Engineer: The target is Ficolin-1 from the Culex pipiens complex, possibly a single domain of it, and the binder is a 72-residue minibinder.

Target: MLSLPLREVLLLIAIVQYSIAELNTNYVQANSSSLQASSNLPRTCSPAINRFSGVQLIHPQPGFREPFEVLCDQEYEGGGWIVIQNRYDGSVHFYRDWDDYERGFGNMFGEFWLGLKQIHELTYSMRYELHIIVEDWDGIRAIAKYSDFLVAGPKEKYLLRSLGAFSGSAGDR

Starting binder: MTKEEYLEEFHEYFKKFAKFSSKEQNSVLRILALAYILAKKVDNKEAMEEIESFIEFIKNNDLKKSKVIIKK

Predicted starting complex, target first:
Amino acid sequence: MLSLPLREVLLLIAIVQYSIAELNTNYVQANSSSLQASSNLPRTCSPAINRFSGVQLIHPQPGFREPFEVLCDQEYEGGGWIVIQNRYDGSVHFYRDWDDYERGFGNMFGEFWLGLKQIHELTYSMRYELHIIVEDWDGIRAIAKYSDFLVAGPKEKYLLRSLGAFSGSAGDR
Amino acid sequence: MTKEEYLEEFHEYFKKFAKFSSKEQNSVLRILALAYILAKKVDNKEAMEEIESFIEFIKNNDLKKSKVIIKK
Repeated sequence: MLSLPLREVLLLIAIVQYSIAELNTNYVQANSSSLQASSNLPRTCSPAINRFSGVQLIHPQPGFREPFEVLCDQEYEGGGWIVIQNRYDGSVHFYRDWDDYERGFGNMFGEFWLGLKQIHELTYSMRYELHIIVEDWDGIRAIAKYSDFLVAGPKEKYLLRSLGAFSGSAGDR
Repeated sequence: MTKEEYLEEFHEYFKKFAKFSSKEQNSVLRILALAYILAKKVDNKEAMEEIESFIEFIKNNDLKKSKVIIKK
């Protein structure tokens, strides 16, 4: 069965292609500049706008905060998911101090933590549900699902204000 | 439970769990520790039990992959 390595390679290719497109989105127009471009950015991951998983520039709070890049997962459960943490090969050390967890670390083409600053801005822009997906070396998965995920800002030390109802499984065995 | 007690409990729980976990579990365990304390604050015993069960799964298994994701 060779499907898992192929999926990972194709996902990696899609992420690279999307990131190259993001680097090339700077077009130089000598005309009068239009500043309405910020109104065209999606506020979250949406499979209707981009059907492929990959890095997307989003603007969760137009007029109040700056846009930032996120990794969208459009294949998991109908798509539209923002990845806030990804681990799969141990290439990035996650034993970090609090300042690193605030800013984020790693990179979106590998393992990463998005950052509490961005997570706060996301959860104060819209209502989000949260899934935590883990898998052991035998392929046994467990999923924790929370229906209402809300993280406070830096003045409140990123206090978790809400998680909503929990559901989940302890594995597929 | 006061806010200060809540934060103190979180820090002690996170320190204890992070000390004995693999490097790939820290962000997941931080979220789960916060989830447990919130469930305790609102006296949701069912959520507390389910979160404890998920933490026990993580502690008893050597994880290969983890992903934390959110959706509107």

What is the site like?

Analyst: It combines strands rich in hydrophobic residues with nearby loops and helices. The binder has three helices and a terminal strand that pairs with the target's backbone. Every structure and outcome here is a computed prediction, untested by experiment.

Engineer: With the starting binder as the baseline, is the F57L and L63K design predicted to strengthen or weaken binding?

Analyst: Predicted to weaken it, so the baseline stays. F57 in binder helix 3 and loop residue L63 both rest against target V134. The mutant has no reliable pose, but a smaller side chain and a new charge may suit that hydrophobic patch poorly.

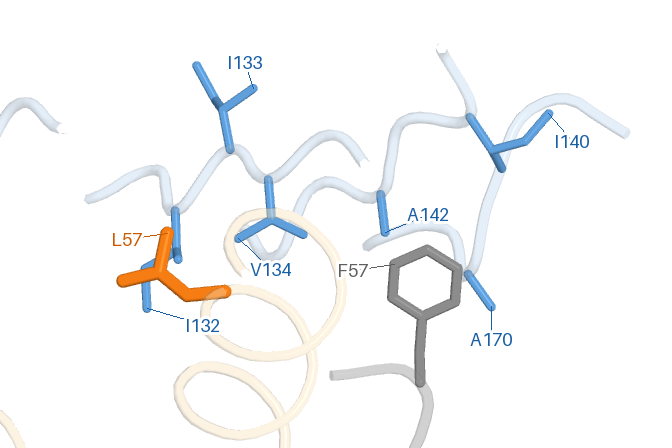
F57L laid onto the earlier pose near target V134, I140 and A142, with the old side chain gray, the new one orange and target residues blue. Only one of the repeated predictions is pictured each time, with dashes for its possible hydrogen bonds; the text follows the consensus of the predictions, so the two can differ.

Engineer: What do K3R, N26E and K71N do to affinity?

Analyst: They lower predicted affinity and are dropped. N26 in binder helix 2 hydrogen-bonds to the backbone of target F94, and strand residue K71 to that of target E77 and G79, while binder K3 hardly engages. Disrupting those bonds could matter, though the new contacts are uncertain.

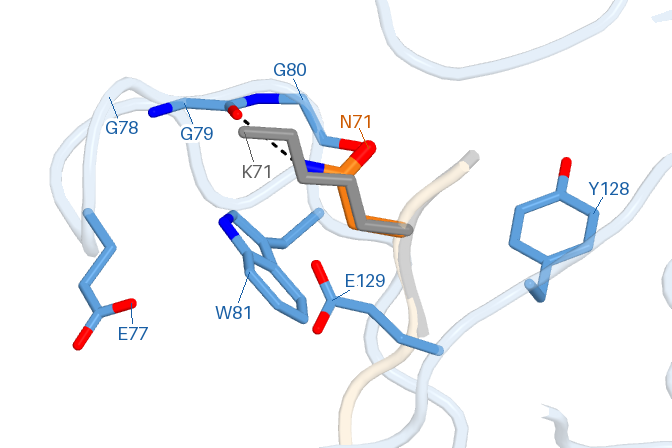
K71N beside target E77, G79 and W81.

Engineer: Could K65I with K71Y boost binding?

Analyst: No, predicted binding falls sharply. On the binder strand, K65 lies against target Y88 and E135, and K71 against target G80 and W81. Flexible lysines may suit these glutamate-bearing surroundings better, but the mutant cannot be placed with confidence.

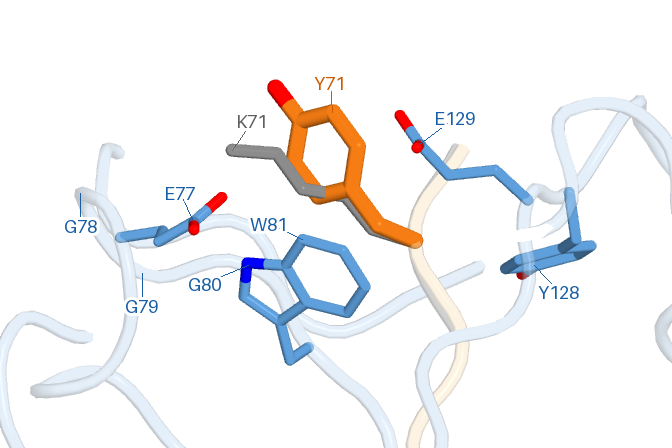
K71Y near target G80, W81 and E129.

Engineer: Should R30F, V68I and I69L strengthen or weaken binding?

Analyst: They are predicted to strengthen it, and become the baseline. In binder helix 2, R30 only grazes the target, whereas F30 nestles against target W98, Y101, W113 and L116, a plausible home for an uncharged ring. Binder I68 and L69 keep the strand's backbone bonds with altered packing. No single mutation can take the credit.

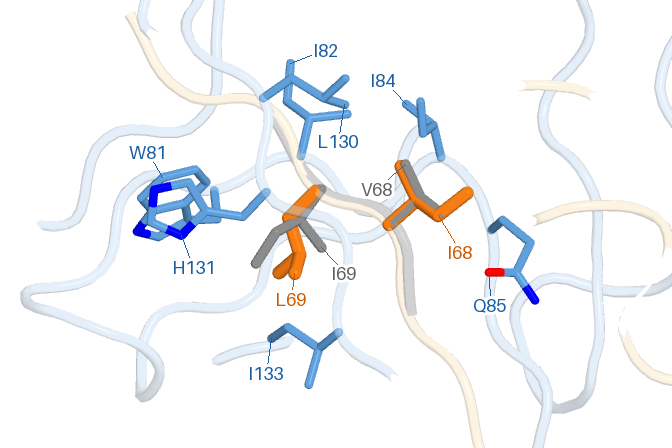
I69L and V68I among target W81, I84, Q85 and I133.

Engineer: What happens to affinity with F30R and I68T?

Analyst: It is predicted to drop steeply, so both are discarded. No dependable pose emerges. The binder gives up the ring facing target W98 and Y101 and gains a polar group where I68 meets target I84 and I132, probably weakening both hydrophobic contacts.

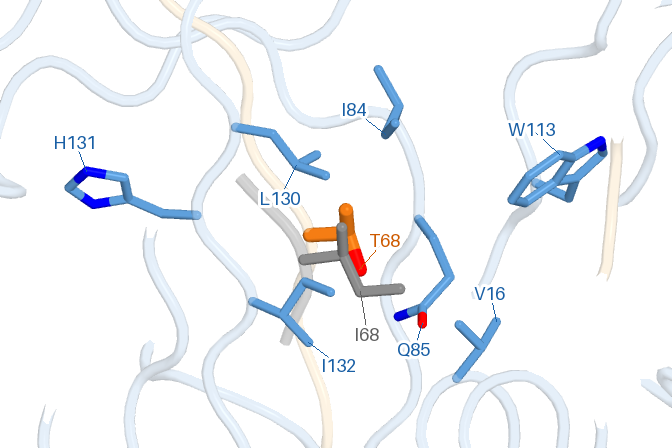
I68T near target I84, Q85 and I132.

Engineer: Could F14Y and E50V improve binding?

Analyst: No, modelled binding is much weaker. F14 in binder helix 1 has no consistent target contact, and E50 in helix 3 leans on target F166. The mutant's placement is unresolved, and the contacts don't explain the loss.

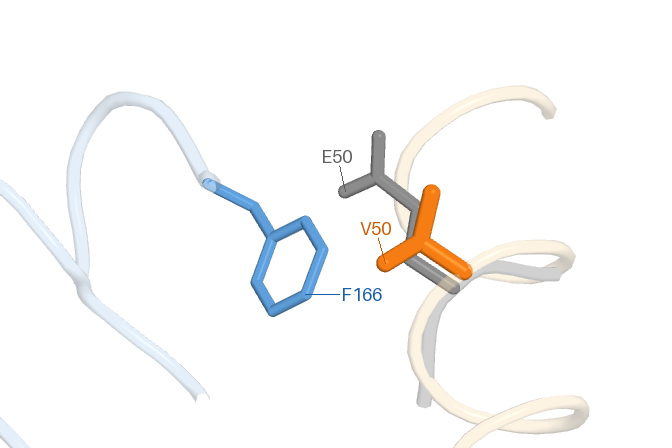
E50V beside target F166.

Engineer: Is F30R with I70K expected to strengthen or weaken binding?

Analyst: Expected to weaken it greatly. Binder strand residue I70 sits among target I82, I84, L122, Y128, L130 and F149. Burying a charge there is probably costly, as is losing the binder's F30 ring, although there is no trustworthy pose to confirm either.

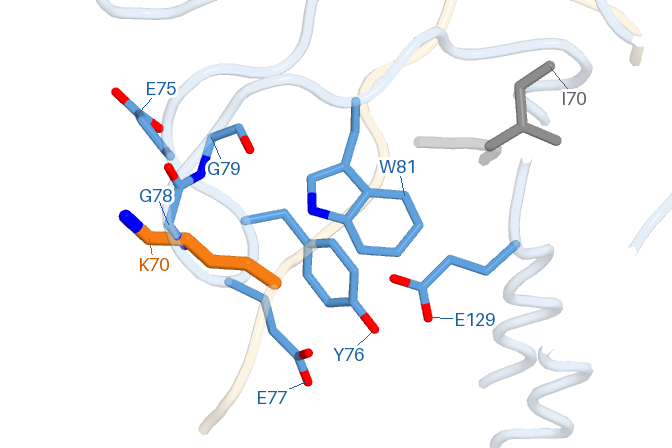
I70K laid onto the earlier pose, with target Y76, E77, W81 and E129.

Engineer: How do L32M and L63F affect affinity?

Analyst: Predicted affinity falls, so the baseline holds. Position 32 in binder helix 2 stays marginal. Binder F63 adds target E135 to its contacts, but binder F54 and F57 both lose target V134, and F57 also loses target I140. The larger loop residue may displace those rings.

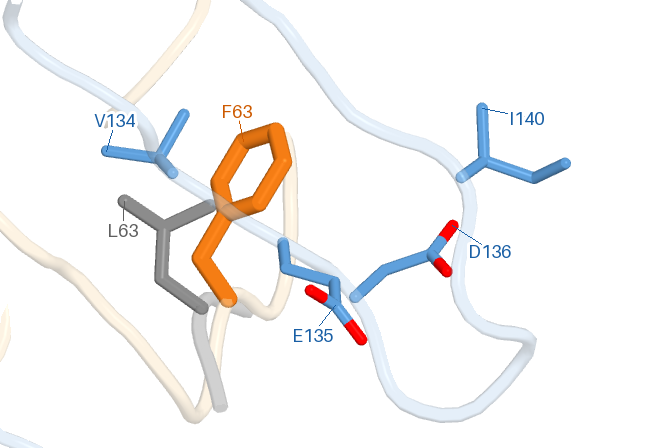
L63F against target V134, E135 and D136.

Engineer: Could I68W and K71I tighten binding?

Analyst: No, they are predicted to loosen it severely, and no clear pose results. Tryptophan may be too bulky for the space by target I84, Q85 and I132, which accepts valine or isoleucine. At binder position 71, isoleucine cannot make lysine's side-chain hydrogen bond to target G79.

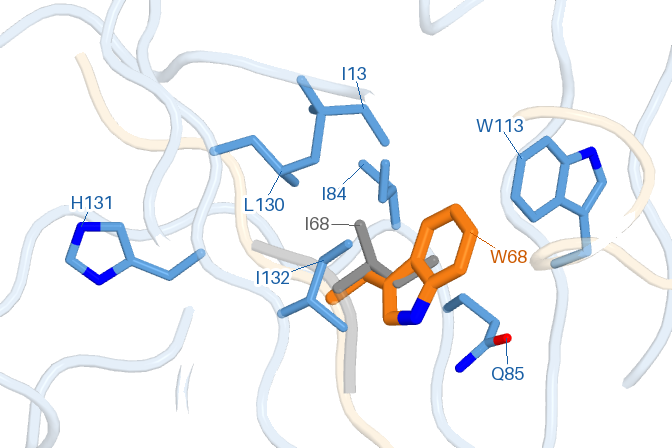
I68W near target I84, Q85 and I132.

Engineer: Would I31W and L63R strengthen or weaken binding?

Analyst: The prediction is far weaker binding. I31 in binder helix 2 touches target W113, and binder L63 touches target V134 and D136. Crowding at the first and charge at the second are possible causes, but the mutant's geometry is uncertain.

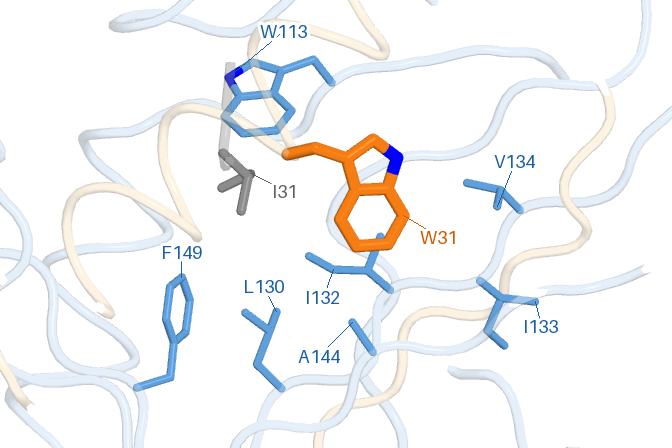
I31W laid onto the earlier pose, near target W113, L130 and I132.

Engineer: What do E24S and I70L do to affinity?

Analyst: They raise predicted affinity and join the baseline. S24 in binder helix 2 keeps the backbone bond to target R87, and binder L70 still fits against target I84, Y128, L130 and F149. Binder N26 also picks up target Y95. Leucine preserves the hydrophobic character, though the source of the gain is unclear.

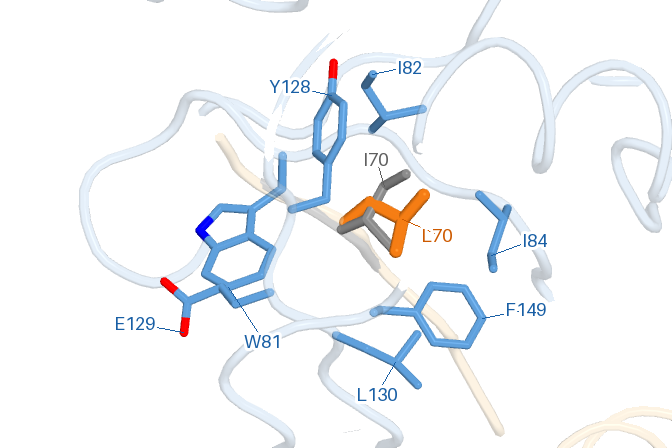
I70L among target I84, Y128, L130 and F149.

Engineer: Could S27A and L38F boost binding?

Analyst: Yes, predicted binding improves, and both helix 2 mutations carry forward. Binder A27 loses serine's hydrogen bond to target Q85 but stays against target F94 and W113, which may favor a nonpolar neighbor. Binder F38 covers the same target stretch as leucine, L160 to L163, perhaps more fully.

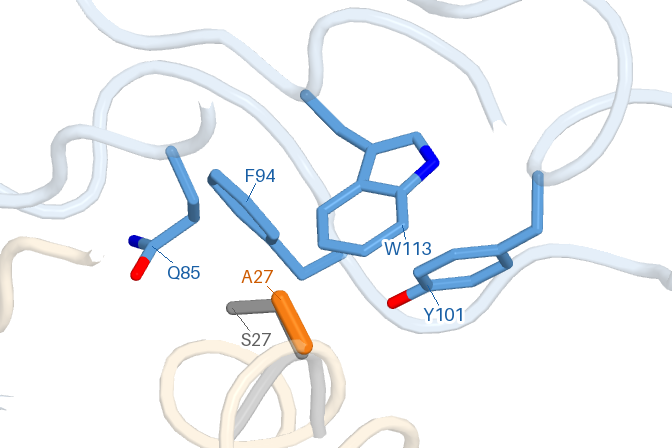
S27A beside target Q85, F94, Y101 and W113.

Engineer: Are F54H and K65Q predicted to strengthen or weaken binding?

Analyst: Predicted to weaken it substantially. F54 in binder helix 3 spans target I132, V134 and A142 through A144, whereas histidine reaches only target A144 and F166. The more polar ring seems ill suited to that surface, and binder Q65's new hydrogen bond to target E135 does not rescue the design.

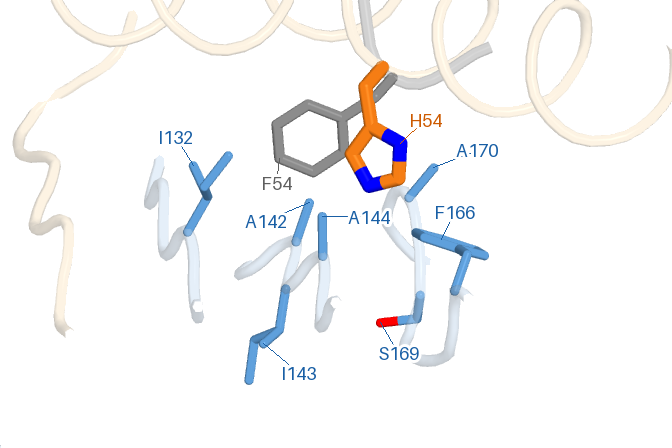
F54H near target I132, A144 and F166.

Engineer: Where do F10Y and F30K leave affinity?

Analyst: Far lower in the prediction, so the baseline stands. F10 in binder helix 1 and F30 in helix 2 both contact target W98. Afterward neither position does: Y10 meets target L159, and K30 retains only target Y101. That suggests covering the tryptophan matters.

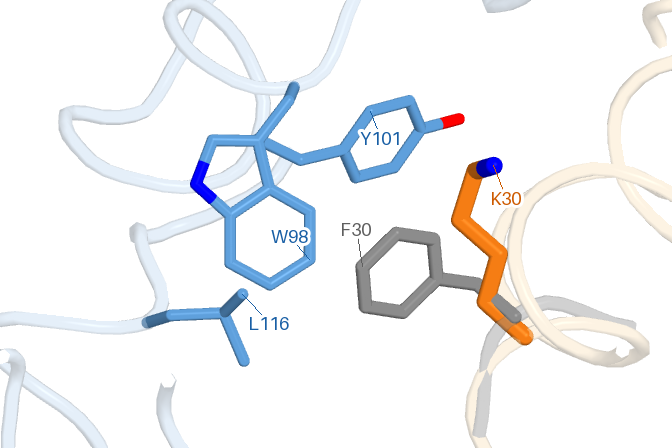
F30K with target W98, Y101 and L116.

Engineer: Might K23E and E50N enhance binding?

Analyst: Yes, modelled binding strengthens, making this the baseline. In binder helix 2, K23 simply rests on target Y95, while E23 also hydrogen-bonds to target H93 and the F94 backbone. That loop may welcome a hydrogen-bond acceptor. Binder N50 still touches target F166, and its contribution cannot be separated.

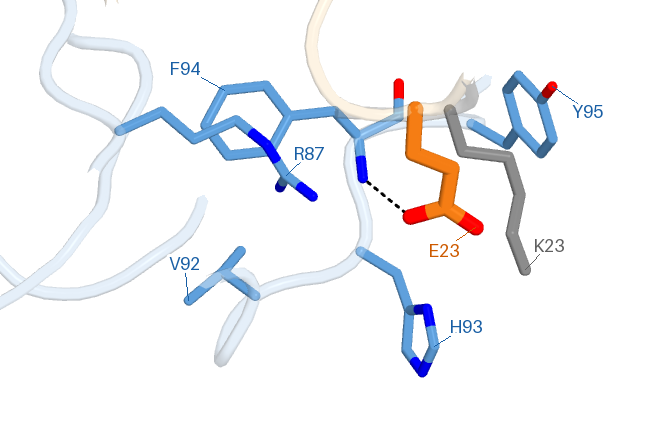
K23E beside target H93, F94 and Y95.

Engineer: Should L32I and S66T make binding stronger or weaker?

Analyst: Much weaker, by prediction. Binder I32 now presses on target I132, and strand residue T66 keeps the bonds to target Q85 and R87 while adding target V134. Binder K3 and K67 lose contact with target K155 and V83, respectively. These modest shifts don't account for so large a loss.

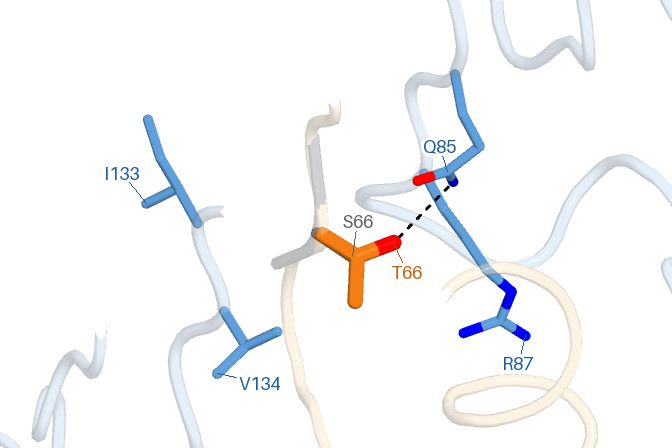
S66T near target Q85, R87 and V134, with the old binder laid onto the new pose.

Engineer: What do K3P and F38Y do to affinity?

Analyst: They raise computed affinity and are kept. P3, at the start of binder helix 1, touches target K155 and E156, and may help by removing a positive charge near target K155 and K157. Binder Y38 keeps phenylalanine's contacts. Elsewhere, binder H11 gains target W98 and binder I58 gains target V134. Either mutation could be responsible.

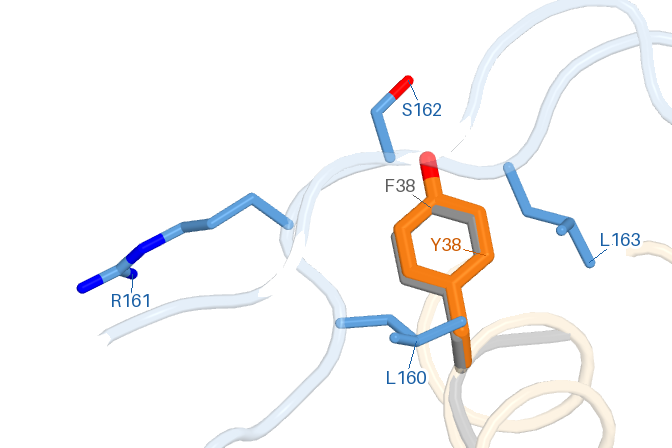
F38Y along target L160, R161, S162 and L163.

Engineer: Which design comes out best overall?

Analyst: That one, with far better predicted binding than the start. It carries K3P, K23E, E24S, S27A, R30F, L38Y, E50N, V68I, I69L and I70L.

Final binder: MTPEEYLEEFHEYFKKFAKFSSESQNAVLFILALAYIYAKKVDNKEAMENIESFIEFIKNNDLKKSKILLKK

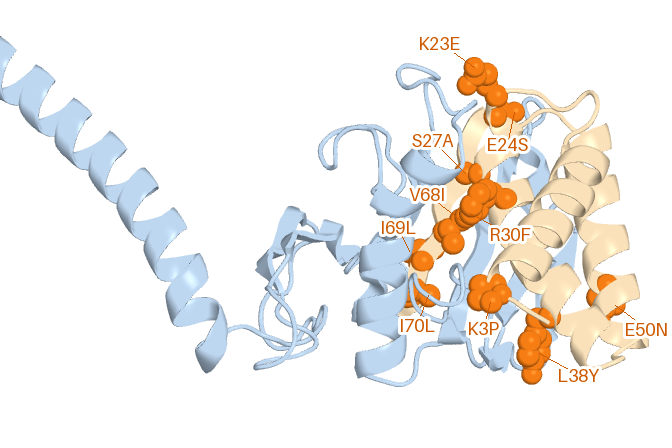
The final complex, with the target pale blue, the binder pale orange and side chains that differ from the start as orange spheres.

Engineer: So what does this target want from a binder?

Analyst: The predictions favor a backbone-paired binder strand with medium aliphatic side chains at 68 to 70, serine at 66 and lysines at 65 and 71. They also favor aromatic cover: binder F10 and F30 around target W98, F54 and F57 over the target's I132, V134 and A142 patch, and a ring at 38 along target L160 to L163. In binder helix 2, small residues at 24 and 27 fare well, as does glutamate at 23 facing target H93.

Predicted binding suffers in designs with positive charge at binder positions 30, 63 or 70, polar residues at 54 or 68, large rings at 31, 63 or 68, or a replacement for K71. Because the mutations come in groups, each preference remains an inference.